# Fitting a nanobody to the FKBP-type domain of trigger factor

This site poses a mixed chemical problem. Aromatic and aliphatic side chains lie among glycine-rich loops and polar groups, so a binder must cover greasy surface while replacing the hydrogen bonds of the water it displaces. The target is the FKBP-type PPIase domain of trigger factor from Francisella tularensis subsp. novicida, and the binder is a 126-residue nanobody.

Target sequence: DDKVTIDFVGKKDGEAFEGGTANDTDVIIGSGQMIPGFEDGIIGMKKGEQKTITVTFPQDYQNKDLAGAETTFDITVKKIQQAELP

Starting nanobody: QVQLVESGGGLVQAGGSLRLSCAVSGRTSSIKTLGWFRQAPGKEREFVATINSVGNSTLYADSVKGRFTISRDTAKNMVFLQMNSLKIEDTALYYCAVSRRFVFSPEDFAGSADYWGQGTQVTVSS

This is the structural model for those sequences.
Amino acid sequence: DDKVTIDFVGKKDGEAFEGGTANDTDVIIGSGQMIPGFEDGIIGMKKGEQKTITVTFPQDYQNKDLAGAETTFDITVKKIQQAELP
Amino acid sequence: QVQLVESGGGLVQAGGSLRLSCAVSGRTSSIKTLGWFRQAPGKEREFVATINSVGNSTLYADSVKGRFTISRDTAKNMVFLQMNSLKIEDTALYYCAVSRRFVFSPEDFAGSADYWGQGTQVTVSS
């Protein structure tokens, strides 16, 4: 429901992988815009907080180097915009 | 609904340049990734380049790195593909595409794209 703006660096085997780094990315919690587990890992983070989360890519992911891979994402929360309630 | 309209294709000699444009309209606020694909006759559709909606992260196919540049004009809702040093192998129908999902690798954009343009033909002659 909330919109969270983050920077992140994704790593596989301790090394940043191509396509896994982004800045100023908006994530709407519950939207499914990120890979499974990613949004769950940032729930409860506060503005300015940094956290490393572990996310396993789906086994059927089309990139063979990432499919089924256990990765980490170093996340920094830049901004939180709460959803308006009725 | 999101609509995509490509332009800028044509006939060009090898070594030449073209700039493709994609006008994006409709409900654009949920778009996370924009990009270009191409399909040559008898071949599967191939990823060319992506850019995130903010415009600060790009990915390119190895075959076009150093020759093609993807960019966007957020104010005009445009995505561009500057194609330099064109080769005969670049001949293809070029498609603009967008996804509501963040794309972590070039290979996955085709499977995540929600909207596609009709395509613009680029033909490179010797």

All structures here, and every gain, loss or tie, are computational estimates rather than measurements. Numbering is sequential along each chain and follows no antibody scheme. Every swap is made on the nanobody's best design so far, called the incumbent.

## 1. S57T

S57, in CDR2, only grazes target T21. With threonine there, predicted binding is essentially unchanged. T57 brushes target T21, A22 and N23, and the backbone of binder G111 gains a hydrogen bond to target Q62, apparently to little effect. The starting design remains the incumbent.

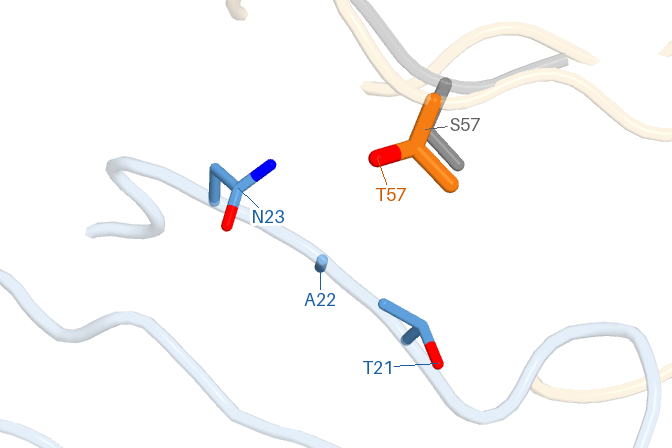
S57T beside target T21, A22 and N23, with the old side chain gray, the new one orange and target residues blue. In every panel, a dashed line is a polar contact in that particular model; only those that persist from model to model count as bonds in the text.

## 2. S30G + S105R

S30, in CDR1, hydrogen-bonds through its backbone to target Q33, while S105, in CDR3, rests against target N63. The double swap is a far poorer predicted binder, with no reliable pose. Glycine may loosen CDR1, or arginine may crowd the interface; this design cannot separate the two.

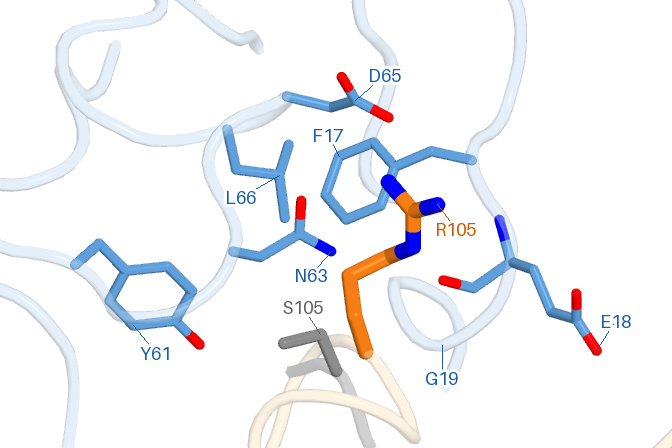
S105R with target F17, E18, G19, Y61, N63, D65 and L66.

## 3. E107F

E107, in CDR3, hydrogen-bonds to target N63. Phenylalanine makes a poorer predicted binder, and the model cannot place it with confidence. The ring has no hydrogen-bond acceptor, which probably suits this polar loop badly.

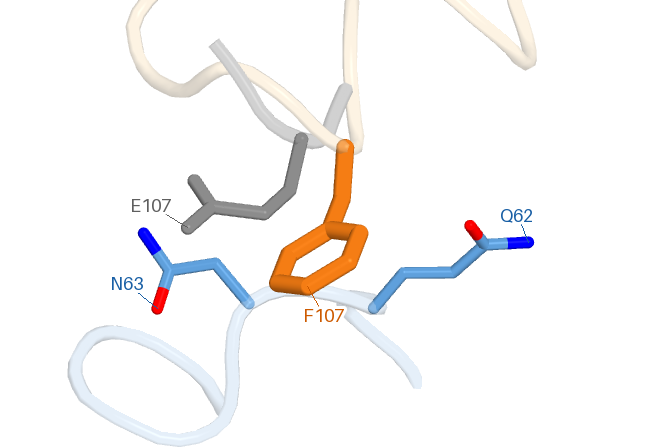
E107F next to target Q62 and N63.

## 4. S105L + D108S

S105 touches target N63, and D108, also in CDR3, packs against and hydrogen-bonds to target Y61. The result is a much poorer predicted binder without a dependable pose. Both bulky replacements for S105 have now fared badly, suggesting limited room, but each came with another swap, and losing the carboxylate at 108 could explain this one.

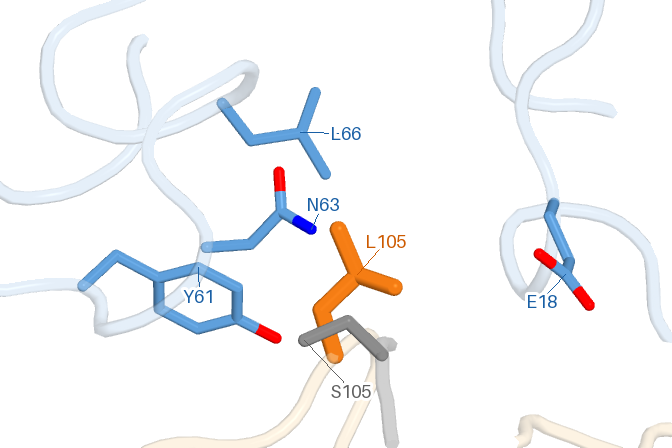
S105L among target E18, Y61, N63 and L66.

## 5. N56D + D108E

N56, in CDR2, makes slight contact with target N23 and D24; D108 holds target Y61. This design is a far better predicted binder and becomes the incumbent. D56 hydrogen-bonds to both the backbone and side chain of target N23. E108 keeps the Y61 contacts, and binder S105 now hydrogen-bonds to that tyrosine too. Either the new CDR2 bonds or glutamate's longer reach could be responsible.

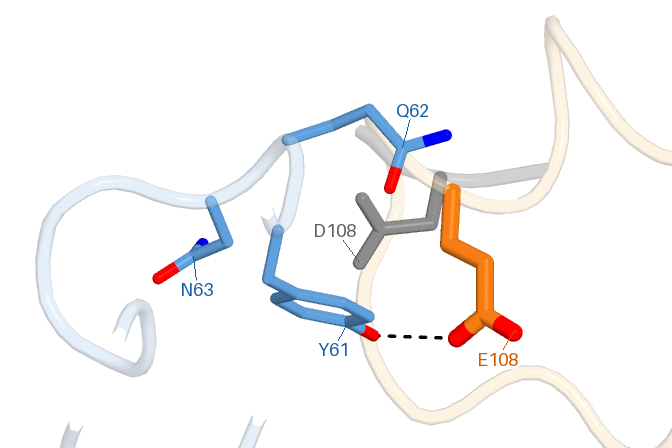
D108E alongside target Y61, Q62 and N63.

## 6. V54S

V54, in CDR2, leans on target D24. Serine yields a comparable predicted binder, so the incumbent stays. S54 hydrogen-bonds to the backbone of target N23, and binder D56 picks up target A22. Trading nonpolar packing for a polar bond seems roughly even.

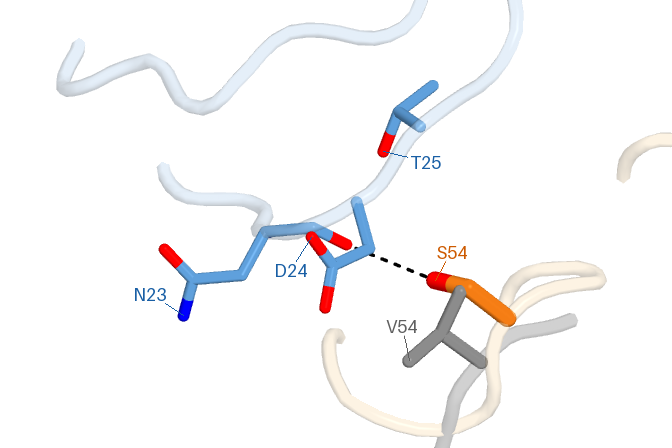
V54S near target N23, D24 and T25.

## 7. A113V

A113, in CDR3, has no lasting contact with the target. The valine design is a better predicted binder and takes over as incumbent. V113 makes no steady contact either, so the interface does not explain the gain. An effect on loop shape is one possibility.

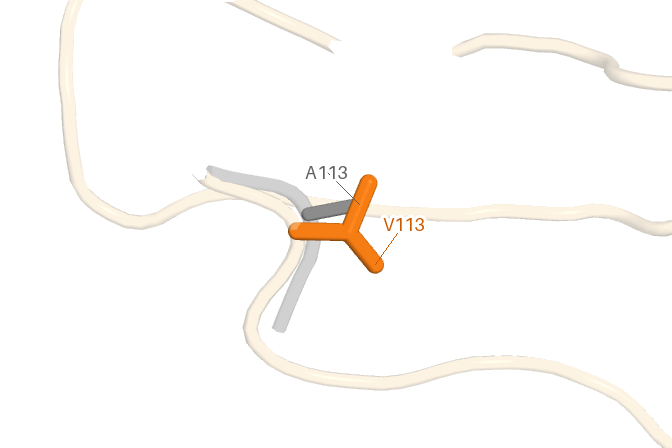
A113V, with no target residue close enough to draw.

## 8. E107T

In the incumbent, E107 lies against target Q62 and N63 and hydrogen-bonds to N63. Threonine gives a far poorer predicted binder. T107 retains only the Q62 packing, and the bond from binder S105 to target Y61 disappears. Together with E107F, this suggests that the position needs both reach and a hydrogen-bond acceptor.

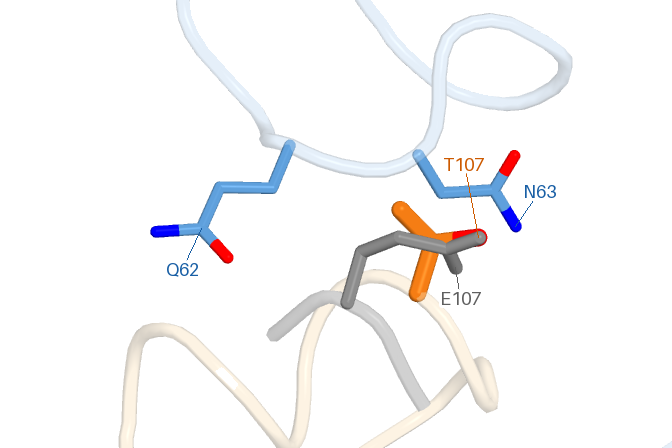
E107T beside target Q62 and N63.

## 9. K32L + S57T

K32, in CDR1, hydrogen-bonds to the backbone of target D26 and packs against target Q33. S57 now bonds to the backbone of target T21. The pair is neither a better nor a poorer predicted binder, and is not kept.

L32 gives up the D26 bond and lies against target T25 and Q33, while T57 keeps its bond and adds target G19. Binder R100 gains a bond to the backbone of target S31, and the backbone of binder F104 gains one to target Y61. However, binder D56 loses its packing on N23, and S105 its bond to Y61. These changes may cancel.

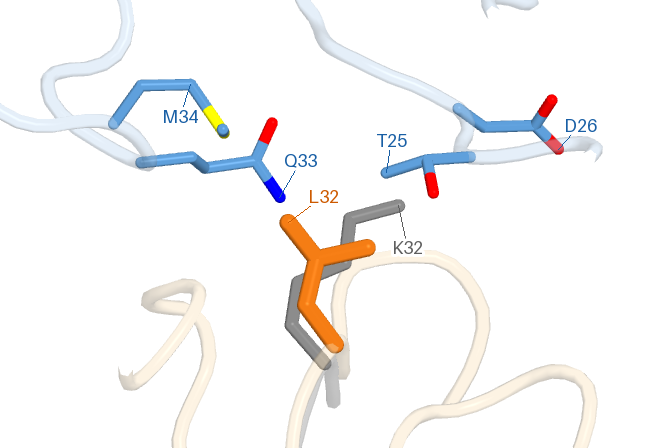
K32L with target T25, D26, Q33 and M34.

## 10. F104L

F104, in CDR3, sits in a pocket formed by target F8, F17, G20, M34, I35, F57 and F73. With leucine, the design is a much poorer predicted binder and has no trustworthy pose. Leucine is hydrophobic but smaller and not flat, so it probably fills this aromatic pocket less well.

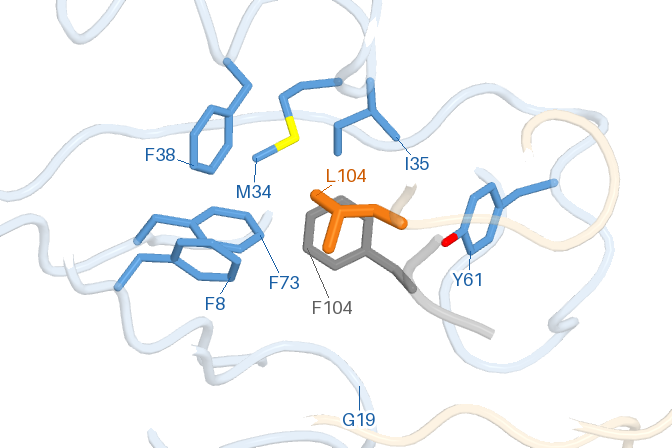
F104L amid target F8, G19, M34, I35, F38, Y61 and F73.

## 11. E108D

E108 hydrogen-bonds to target Y61 and packs against Y61 and Q62. Reverting to aspartate produces a far poorer predicted binder. D108 still holds Y61 but no longer touches Q62. Binder S57 gains target A22, but S105 loses its Y61 bond and F104 its contact with target G20. The charge is unchanged, so glutamate's extra methylene likely helps seat CDR3. This supports a substantial role for D108E in design 5.

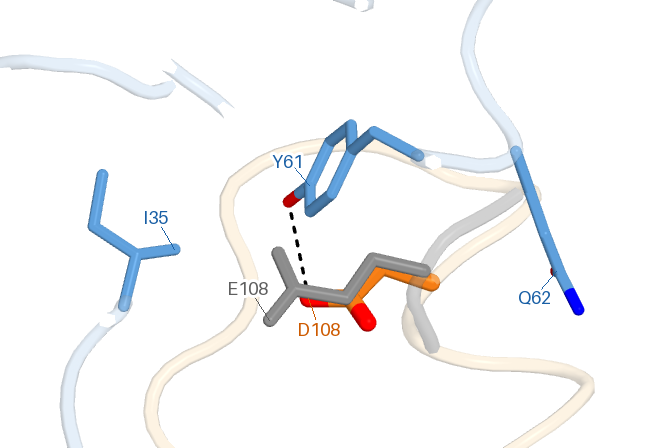
E108D near target I35, Y61 and Q62.

## 12. S57T

S57 bonds to the backbone of target T21. Tried alone on this incumbent, threonine leaves predicted binding about level and is not adopted. Its hydroxyl preserves the bond, and the added packing against target G19 appears to be worth little.

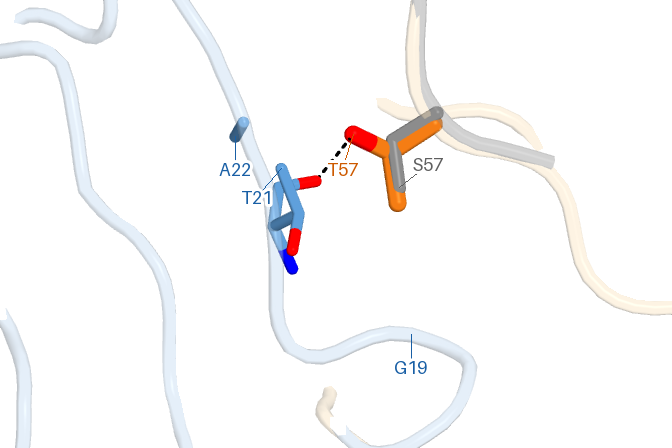
S57T next to target G19, T21 and A22.

## 13. F104Q

F104 occupies the pocket that includes target F8, M34, F57 and F73. A far poorer predicted binder results from glutamine, with no pose firm enough to read. Burying an amide in these greasy surroundings is likely costly and, like leucine, it lacks the ring's broad face.

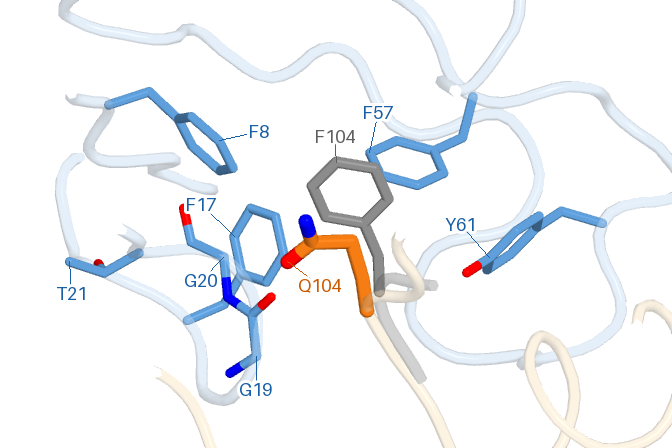
F104Q laid onto the earlier design's pose, with target F8, F17, G19, G20, T21, F57 and Y61.

## 14. V54S + S57T

V54 packs against target D24, and S57 bonds to the backbone of target T21. Together the swaps make an equivalent predicted binder, and the incumbent stands. S54 bonds to the backbones of target N23 and D24, while T57 keeps T21 and touches target G19. These backbone groups could also be satisfied by water, which may limit the benefit.

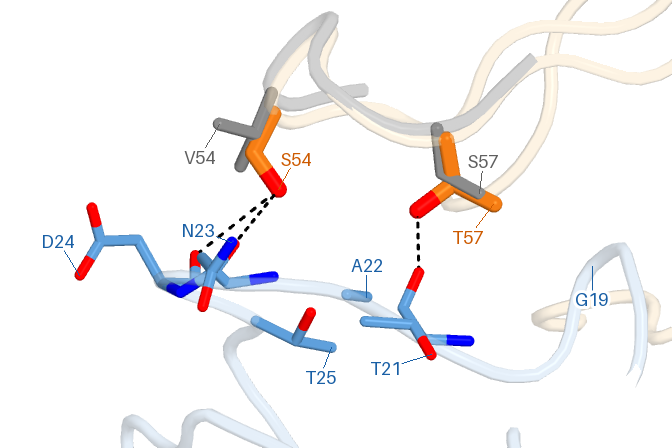
S57T and V54S along target G19, T21, A22, N23, D24 and T25.

## 15. S30T

S30 uses its backbone to bond to target Q33. The threonine design is about as good a predicted binder, leaving the incumbent in place. The bond survives, as expected for one that does not involve the side chain.

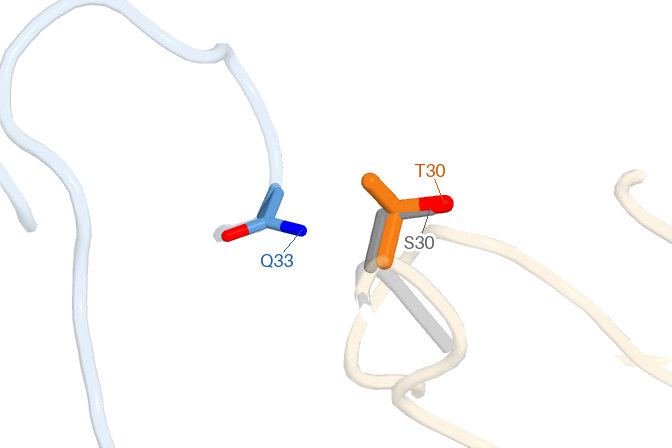
S30T beside target Q33.

## 16. D56S + E108D

D56 packs against target N23 and bonds to its backbone and side chain; E108 holds target Y61 and Q62. This combination is a much poorer predicted binder. S56 loses the bond to the N23 side chain, and D108 loses Q62. Binder S57 gains target A22, but F104 loses target G20 and M34, and S105 its Y61 bond. E108D alone already causes a large drop, so the cost of D56S remains unknown.

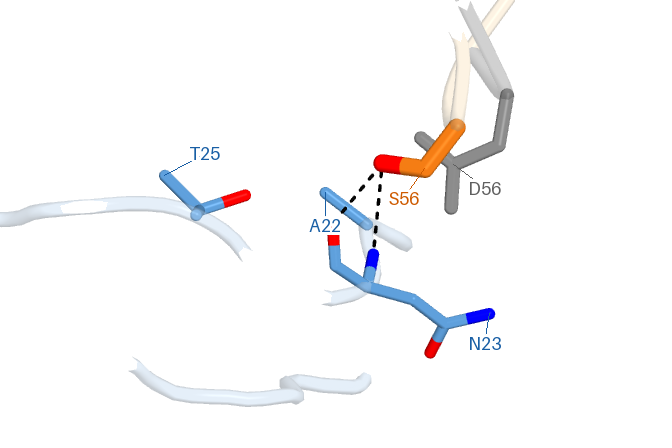
D56S near target A22, N23 and T25.

## 17. K32L + V54S

K32 bonds to the backbone of target D26 and touches target Q33, while V54 rests on target D24. The pair gives a better predicted binder and becomes the incumbent. L32 packs against target T25 and Q33, and S54 bonds to the backbone of target N23 while keeping the D24 contact. Neither swap helped in earlier designs, so they may complement each other along this strand, though K32L is never tested alone.

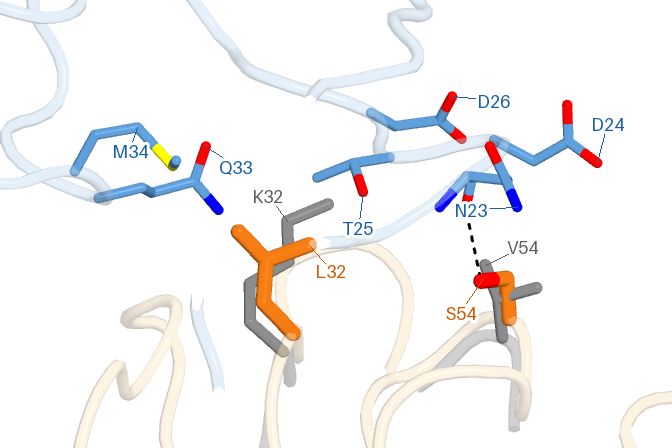
K32L and V54S with target N23, D24, T25, D26, Q33 and M34.

## The final design

Design 17 is the best overall, carrying K32L + V54S + N56D + D108E + A113V. It is a far better predicted binder than the start, with a confidently modelled interface.

Final nanobody: QVQLVESGGGLVQAGGSLRLSCAVSGRTSSILTLGWFRQAPGKEREFVATINSSGDSTLYADSVKGRFTISRDTAKNMVFLQMNSLKIEDTALYYCAVSRRFVFSPEEFAGSVDYWGQGTQVTVSS

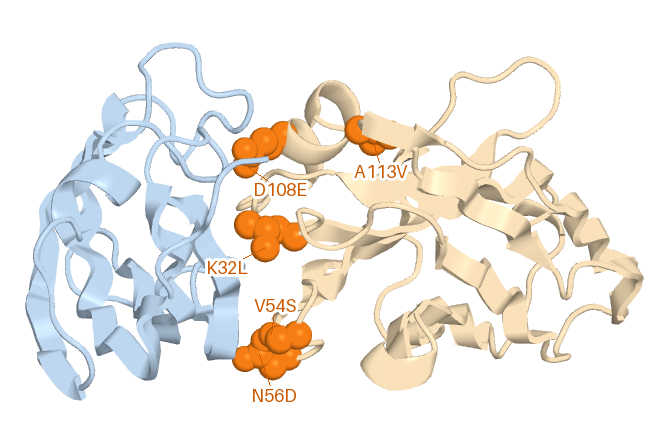
The whole final complex, with the target pale blue, the binder pale orange and side chains that differ from the start as orange spheres.

## What this target wants

The predictions favor an aromatic CDR3 anchor flanked by polar groups of suitable length. Binder F104 fills the hydrophobic pocket, and glutamates at 107 and 108 reach the target's Y61, Q62 and N63 loop. Binder S105 also bonds to Y61, and keeping it small looks prudent. Binder F102 covers target F8, A22 and M34 and pairs backbones with Q33, though it is never varied.

Along target T21 to T25, the models favor short hydrogen-bonding residues at binder 54, 56 and 57, with leucine at 32, although the evidence for 32, 54 and 56 comes from paired swaps. Serine and threonine serve about equally at 30 and 57, and valine at 113 helps without a steady target contact.

The swaps the predictions most clearly disfavor are leucine or glutamine at 104, phenylalanine or threonine at 107, and shortening 108 to aspartate.